# Fitting a minibinder to a DUF6144 family protein

A tryptophan stood out from the first helix of the target, a DUF6144 family protein from Eubacteriales, with several side chains of a 71-residue minibinder gathered around it.

The target sequence: MEHLQHWINNLMNSLESETEKELSNKIIENCGRVCAKECGATNEVKKIITSLNDHNDIDIILERMNLAGIGGGKLHRIDNHIYGIYETCYCPSRNLINNTSFCNCTKGWLKEVFEDILGKTIDVKLEQTIAQGDSMCKFQISY

The starting binder: NPLEEFDSIEEFIEYVERELPEVENLTPRIRELLREGIELLRELEEKGDLGPITFYMISLLFQNIFIFKNQ

Predicted structure:
Amino acid sequence: MEHLQHWINNLMNSLESETEKELSNKIIENCGRVCAKECGATNEVKKIITSLNDHNDIDIILERMNLAGIGGGKLHRIDNHIYGIYETCYCPSRNLINNTSFCNCTKGWLKEVFEDILGKTIDVKLEQTIAQGDSMCKFQISY
Amino acid sequence: NPLEEFDSIEEFIEYVERELPEVENLTPRIRELLREGIELLRELEEKGDLGPITFYMISLLFQNIFIFKNQ
Repeated sequence: MEHLQHWINNLMNSLESETEKELSNKIIENCGRVCAKECGATNEVKKIITSLNDHNDIDIILERMNLAGIGGGKLHRIDNHIYGIYETCYCPSRNLINNTSFCNCTKGWLKEVFEDILGKTIDVKLEQTIAQGDSMCKFQISY
Repeated sequence: NPLEEFDSIEEFIEYVERELPEVENLTPRIRELLREGIELLRELEEKGDLGPITFYMISLLFQNIFIFKNQ
């Protein structure tokens, strides 16, 4: 409800002003990681990898993720970068988090899904965001 | 997994009342906001307006604040 949204915004603003920026980002990123598990995305990716036996061909994994609509449906790889687009927000918490916190939640979601696939820590860059007034969210994963 | 799931709002409130005093790096403003959040959850549950997804997401937010502020 509106009161809940105001409460969440007040809490997020206080965390950002009274806590180191990196720590507040980690708090919201971890929420995004859990959302990836709860929405079923990580389980669907595990099913894809299991169906491929060795799950080593990232391009095949991305193709299957696109067919299932995981990660926006338009994932593609160029060298050590994976690119994607969200035309809408699919996160259950999108209505509870302000625009800045949404970006960090999305980063957490992507990190949880792709660090498991790639077997290492990744970097996520958001190149366009709906929260900043763009028509879509564009992201780049570097590994 | 350091994150807990709660079967009821009462169980979550008991958790918060136990853990909140132990978190050292919270300012009085953030502590007050977290207590206000507990009262809001009670109000929403009393009115039947607290859905399980909303409750879960708020419980995650509390727990993540507790975990990262204790580091």

That tryptophan was the target's Trp7. The binder's second helix ran past it toward the target's Glu18, while its third helix reached across to a neighboring target helix bearing Leu23, Ile27 and Val34. All the structures and changes in binding here came from computation, not experiment. Each candidate was built on the working design, the best so far, and compared with it.

## The third helix and its neighbors

We begin with histidine in place of the binder's Met57, which lay against the target's Cys35, and asparagine in place of Phe68, which covered the target's Leu23, Lys26 and Ile27. Predicted binding was reduced. His57 added the target's Pro92, but Asn68 let go of Lys26, and the binder's Asn64 lost its hydrogen bond to the target's Asn30. Polar groups may have suited these greasy surfaces poorly.

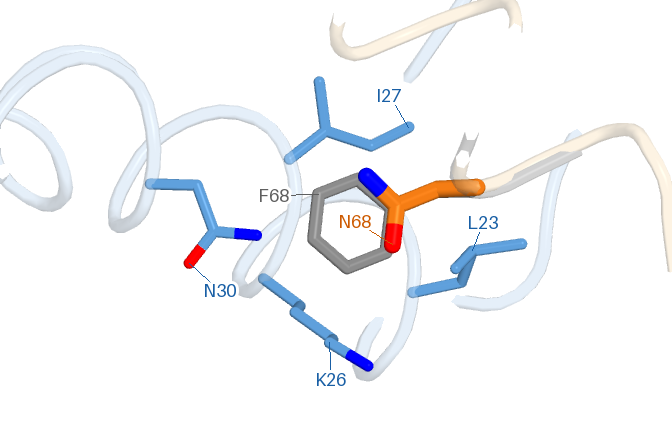
Asparagine in place of the binder's Phe68 near the target's Leu23, Lys26 and Ile27, with the old side chain gray, the new one orange and the target blue. Only one of the repeated predictions is pictured each time, with dashes for its possible hydrogen bonds; a bond that most other predictions lack is treated as absent in the text.

Another candidate put methionine alone in place of the binder's Phe68, over that same patch. Predicted binding was essentially unchanged, and phenylalanine stayed. Methionine reached the same target residues, suggesting that a long nonpolar chain could stand in for the ring.

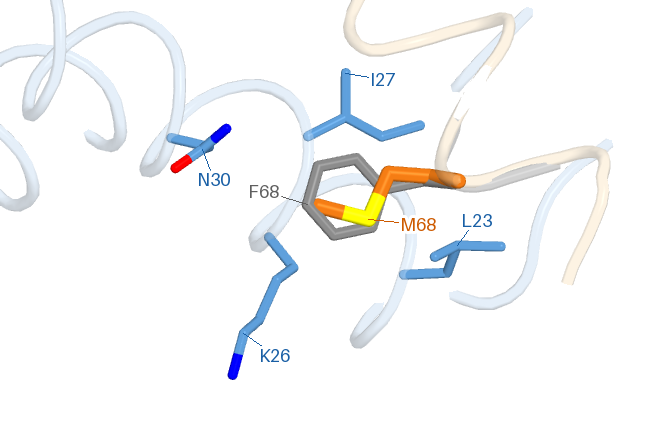
Methionine in place of Phe68, beside the target's Leu23, Lys26 and Ile27.

Next the binder took valine in place of Thr27, tyrosine in place of Leu33, asparagine in place of Asp49 and valine in place of Met57. Thr27 had hydrogen-bonded to the target's Glu18, Leu33 had lain on its Asn10 and Leu11, Asp49 had grazed its Met1, and Met57 had met its Cys35. The result was a large predicted loss, with no reliable docked structure. Valine could not have kept threonine's side-chain hydrogen bond, but no single mutation could be blamed.

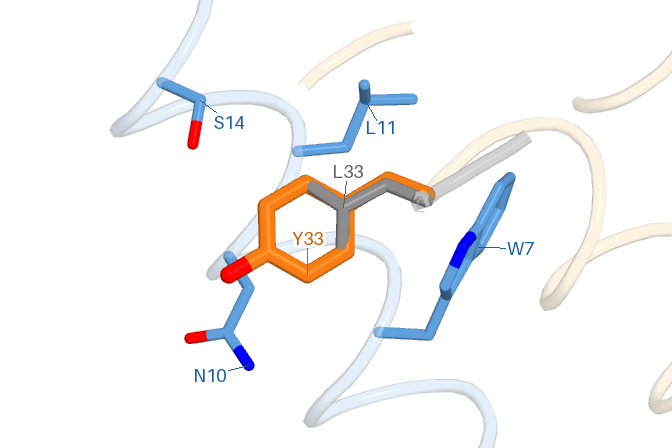
Tyrosine in place of Leu33, with the target's Trp7, Asn10, Leu11 and Ser14.

Leucine in place of the binder's Ile53, which only brushed the target's Pro92, had a neutral predicted effect and was not kept. Leucine settled against the proline, but the binder's Tyr56 and Ile65 lost contacts, perhaps offsetting that.

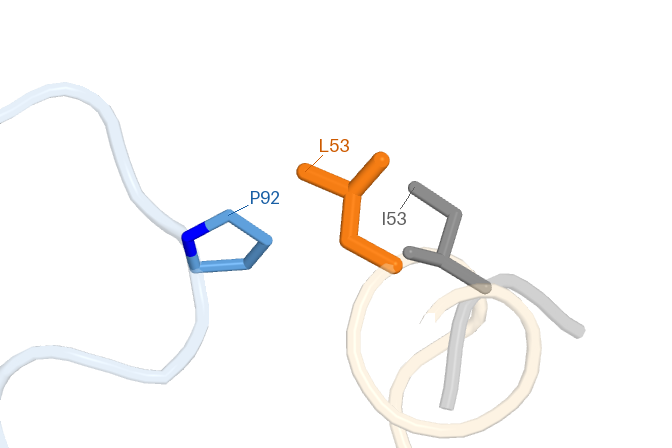
Leucine in place of Ile53, next to the target's Pro92.

## Along the target's first helix

The binder's Leu33 rested on the target's Asn10 and Leu11, with a backbone hydrogen bond to Trp7. Phenylalanine in its place was predicted to destabilize the complex. The hydrogen bond survived, but the ring traded Leu11 for Ser14, and the binder's Ile65 also came off Leu11. That lost hydrophobic packing probably outweighed a new salt bridge from the binder's Arg29 to the target's Glu18.

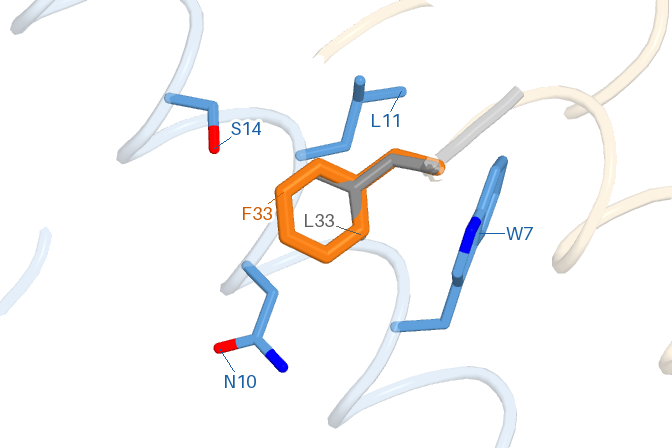
Phenylalanine in place of Leu33, among the target's Trp7, Asn10, Leu11 and Ser14.

Arg29 itself lay at the binder's rim, lightly touching the target's Ser14 and Glu18. With glutamine in its place, the predicted effect was negative. Glutamine rested on Glu18, while the binder's Ile65 left the target's Ile27. Losing a positive charge near a glutamate might have mattered, though the contacts did not settle it.

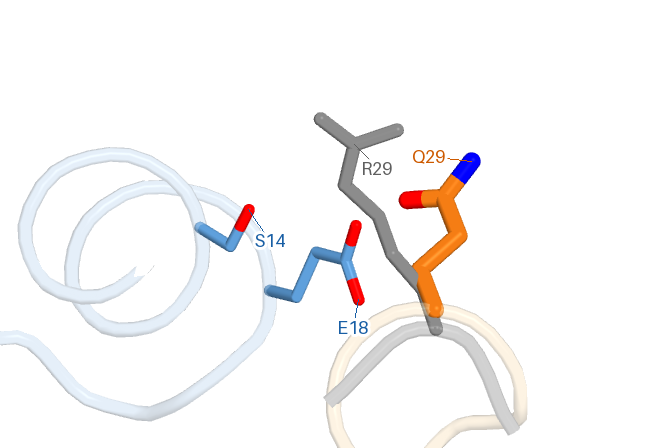
Glutamine in place of Arg29, near the target's Ser14 and Glu18.

Deeper in, valine went in place of the binder's Leu61, which sat on the target's Leu11 and Met12. This brought a predicted loss. Valine only skimmed the target's Trp7, Leu11 and Cys31, so it was probably too short to fill the space.

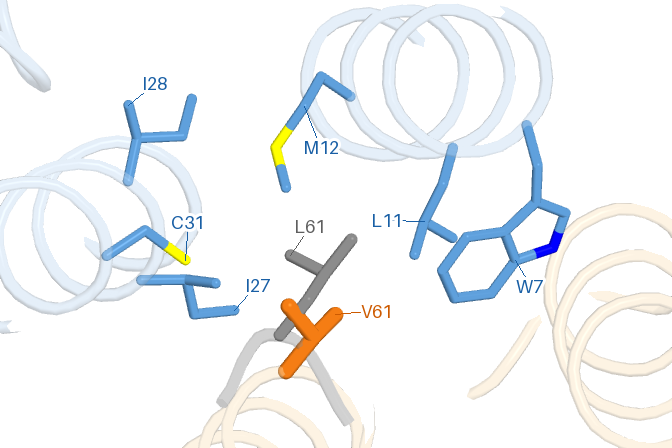
Valine in place of Leu61, with the target's Trp7, Leu11, Met12 and Cys31.

The binder's Gly37 just touched the target's Trp7. Arginine in its place was predicted to destabilize the complex severely, and no trustworthy arrangement of the pair emerged. Most likely, a side chain had no room where the helix passed so near the indole ring.

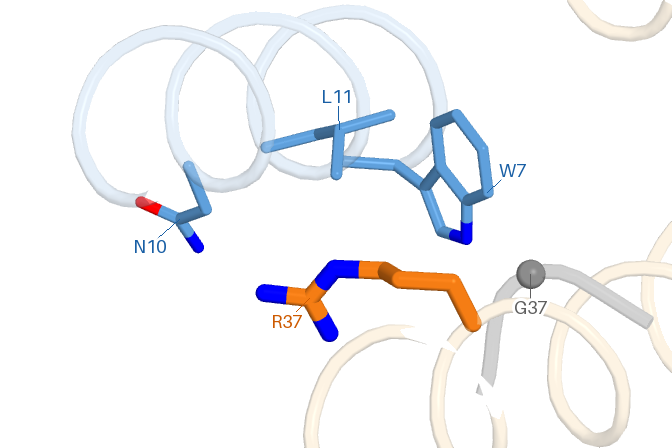
Arginine in place of Gly37, by the target's Trp7, Asn10 and Leu11.

## The edges of the site

Near the binder's C-terminus, methionine went in place of Lys69, which had hydrogen-bonded to the target's Thr19. Predicted binding improved, and this became the working design. Methionine lay across the target's Thr19, Leu23 and Ile27, a largely nonpolar patch that apparently rewarded packing more than the hydrogen bond.

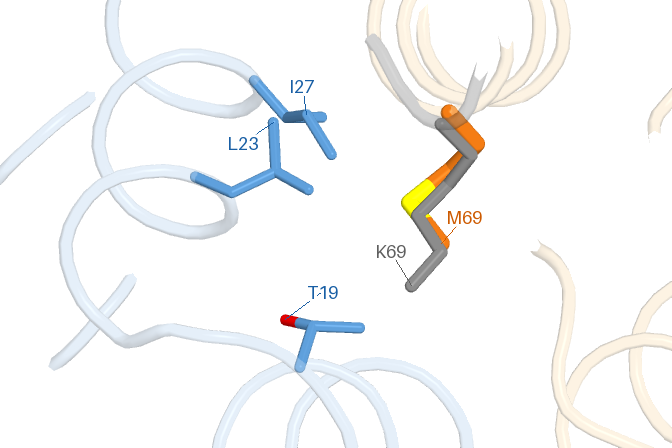
Methionine in place of Lys69, against the target's Thr19, Leu23 and Ile27.

At the other end, phenylalanine in place of the binder's Pro2, which had no lasting target contact, left predicted binding about the same. The ring found no steady partner either and was not carried forward.

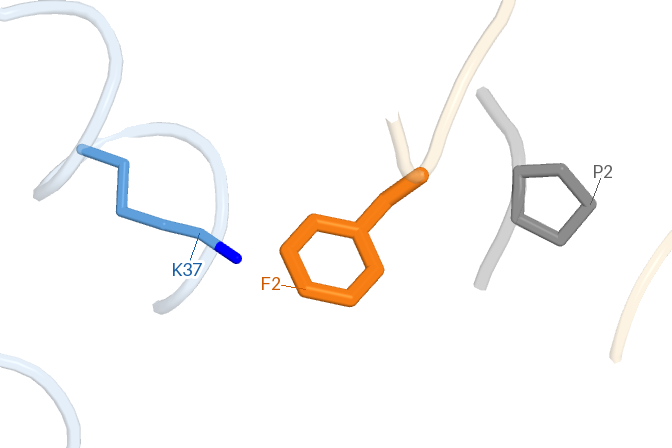
Phenylalanine in place of Pro2, with the target's Lys37.

Then came glycine in place of the binder's Asn25, a loop residue without steady target contact, and glutamate in place of Ile53, by now resting on the target's Pro92. The pair gave a predicted gain, and both were kept. Gly25 still had no partner, Glu53 stayed on the proline, and the binder's Tyr56 gained a hydrogen bond to the target's Glu38. That bond or an easier loop turn may have helped, but the mutations were not separated.

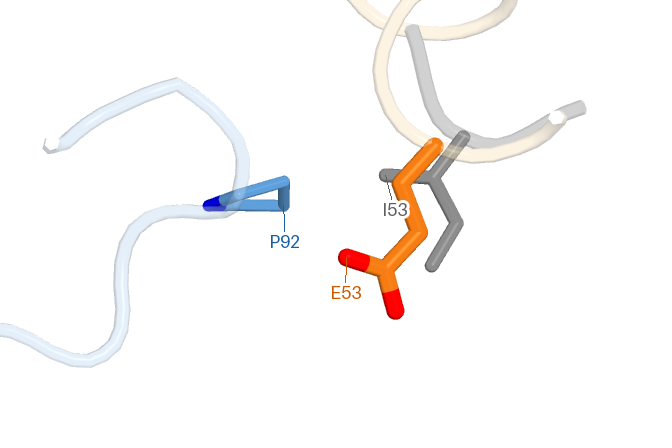
Glutamate in place of Ile53, beside the target's Pro92.

Alanine in place of the binder's Leu33, on the target's Asn10 and Leu11, came with threonine in place of Phe68, on the target's Leu23, Lys26, Ile27 and Asn30. The predicted effect was negative. Ala33 gave up Asn10, Thr68 gave up Lys26 and Asn30, and the binder's Asn64 lost its hydrogen bond. The smaller side chains presumably covered too little, despite new hydrogen bonds from the binder's Arg29 to the target's Ser14 and Ser17.

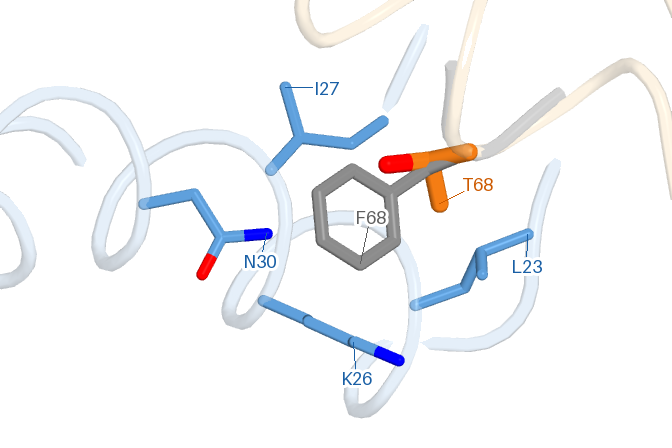
Threonine in place of Phe68, near the target's Leu23, Lys26, Ile27 and Asn30.

## Between the target's helices

The following candidate had alanine in place of the binder's Val16, lysine in place of Leu44, aspartate in place of Glu45 and tryptophan in place of Met57. Val16 and Glu45 had no steady target contacts, Leu44 touched the target's Leu4, and Met57 now lay against its Cys31, Ser93 and Phe102. These mutations were predicted to stabilize the complex, and all entered the working design. Trp57 reached the target's Ile8, Ser93, Ile97, Phe102 and Cys105, while Lys44 merely grazed the target and the other two stayed clear. Filling that mostly hydrophobic pocket was the likeliest reason, although tryptophan was not tested alone.

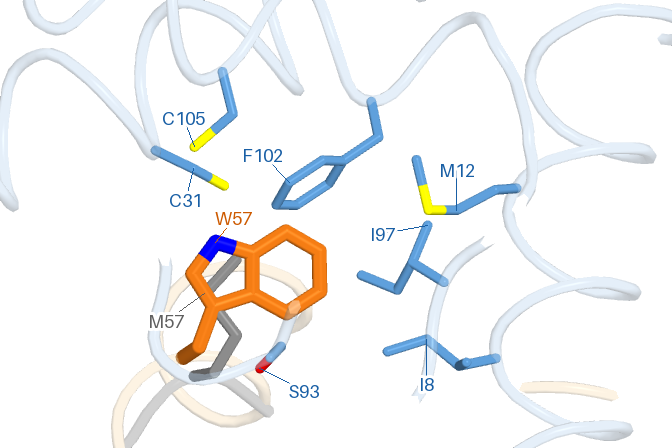
Tryptophan in place of Met57, among the target's Ile8, Ser93, Ile97, Phe102 and Cys105.

The binder then received phenylalanine in place of Trp57, tryptophan in place of Ile58, histidine in place of Asn64 and asparagine in place of Phe68. Trp57 had occupied the pocket, Ile58 had touched the target's Leu4 and Trp7, Asn64 its Asn30 and Cys31, and Phe68 its Lys26, Ile27 and Asn30. Predicted binding fell sharply. Phe57 met only the target's Ile8 and Val34, and Trp58 lost Trp7. Hydrogen bonds from His64 to Asn30 and Asn68 to Lys26 apparently could not repay the lost packing.

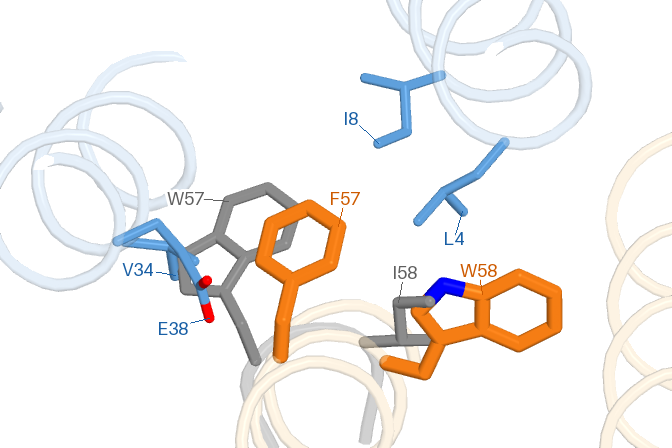
Phenylalanine in place of Trp57 and tryptophan in place of Ile58, with the old binder laid onto the new pose near the target's Leu4, Ile8, Val34 and Glu38.

Phenylalanine in place of the binder's Leu34, on the target's Leu11, was paired with methionine in place of Leu60, on the target's Val34. A predicted loss followed. Phe34 kept Leu11, and Met60 spread onto the target's Cys31 and Cys35, while the binder's Leu61 lost Cys31. Crowding was possible, but the contacts gave no clear explanation.

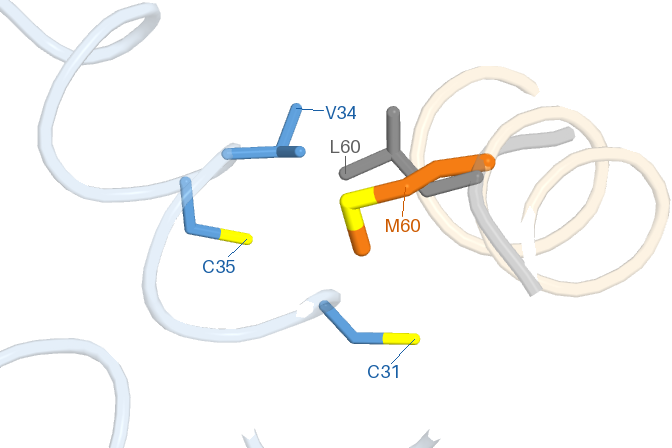
Methionine in place of Leu60, by the target's Cys31, Val34 and Cys35.

Isoleucine alone in place of the binder's Leu60, over the target's Val34, made no appreciable predicted difference, so leucine remained. It kept Val34 and added Cys31, and the two isomers seemed to serve equally well.

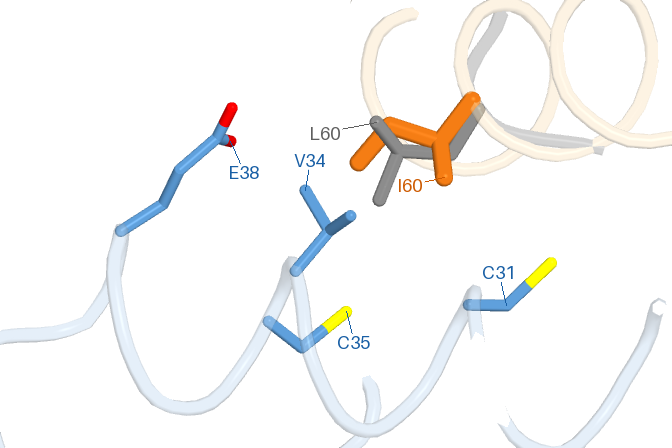
Isoleucine in place of Leu60, with the target's Cys31, Val34, Cys35 and Glu38.

## The second helix and its surroundings

Tryptophan went in place of the binder's Arg29, now against the target's Glu18, and arginine in place of Lys44, which skimmed the target's Met1 and Leu4. Predicted binding held level, and neither was adopted. Trp29 rested on Glu18 and hydrogen-bonded to the target's Ser14, while Arg44 stayed peripheral. A positive charge therefore seemed dispensable at position 29, perhaps when other contacts replaced it.

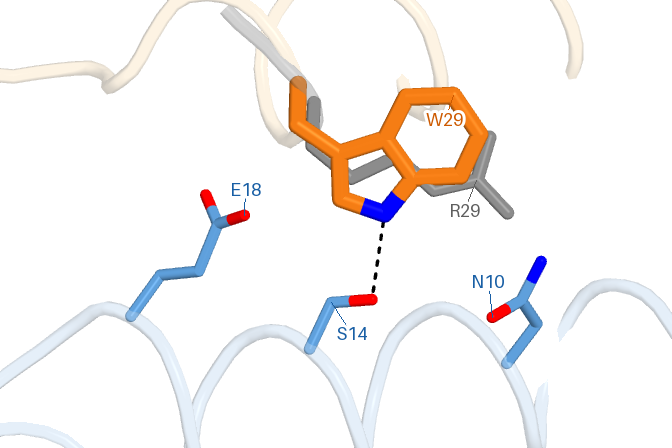
Tryptophan in place of Arg29, near the target's Asn10, Ser14 and Glu18.

Alanine in place of the binder's Gly37 added just a methyl group at its light contact with the target's Trp7. The predicted loss was large. Alanine pressed on the ring, while the binder's Leu61 lost the target's Cys31 and Ile65 lost its Leu15. Taken with arginine, this suggested that even a small side chain wedged the surfaces apart.

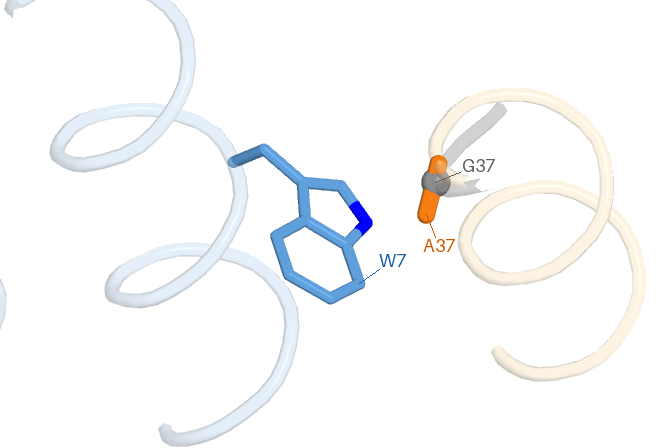
Alanine in place of Gly37, against the target's Trp7.

Another candidate carried glutamine in place of the binder's Glu19, isoleucine in place of Thr54, asparagine in place of Trp57 and histidine in place of Met69. Glu19 had no steady partner, Thr54 brushed the target's Leu4, Pro92, Ser93 and Leu96, Trp57 filled the pocket, and Met69 covered the target's Thr19 and Ile27. Predicted binding was reduced. Gln19 stayed clear, Ile54 met the target's Leu96, His69 touched only its Leu23, and Asn57 kept just a hydrogen bond to its Ser93. The vacated pocket plausibly contributed, though it was not isolated.

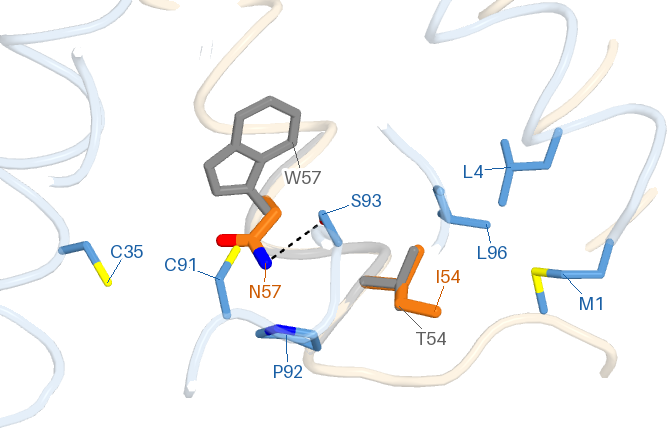
Asparagine in place of Trp57 and isoleucine in place of Thr54, near the target's Leu4, Pro92, Ser93 and Leu96.

## What the target asked of a binder

The best design overall carried Ala16, Gly25, Lys44, Asp45, Glu53, Trp57 and Met69. Its predicted binding was far better than the starting binder's, and its interface was modelled with confidence.

Its sequence: NPLEEFDSIEEFIEYAERELPEVEGLTPRIRELLREGIELLREKDEKGDLGPETFYWISLLFQNIFIFMNQ

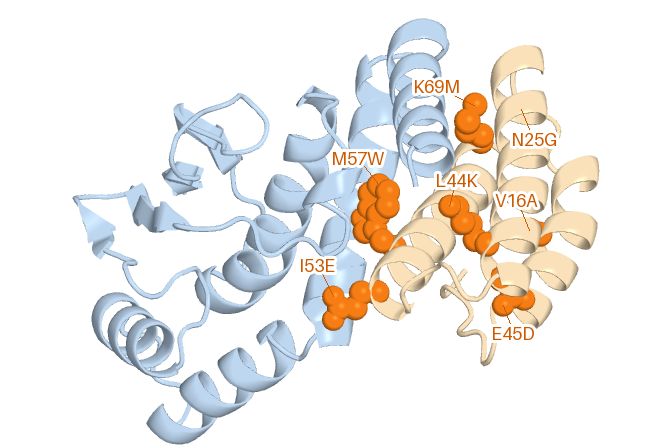
The final complex, with the target pale blue, the binder pale orange and the side chains that differ from the start as orange spheres.

The predictions favored a close hydrophobic fit along the target's first helix. Its Trp7 was best met by glycine at binder position 37, with Leu40, Ile58 and Phe62 around the ring. The binder's Ile30, Leu33, Leu34, Leu61 and Ile65 covered the stretch from the target's Leu11 to Leu15.

They also favored designs with tryptophan at binder position 57, in the pocket by the target's Ile8 and Phe102, and leucine or isoleucine at 60, over its Val34. The patch around the target's Ile27 suited phenylalanine or methionine at binder position 68 and methionine at 69. Hydrogen bonds from the binder's Thr27 to the target's Glu18, and from Asn64 to the target's Asn30, persisted, though neither was tested alone.

In the binder, the predictions argued against adding a side chain at 37, shortening Leu61, or putting phenylalanine at 33 or glutamine at 29. Less firmly, since those mutations came in groups, they discouraged smaller or polar residues at 57 and 68.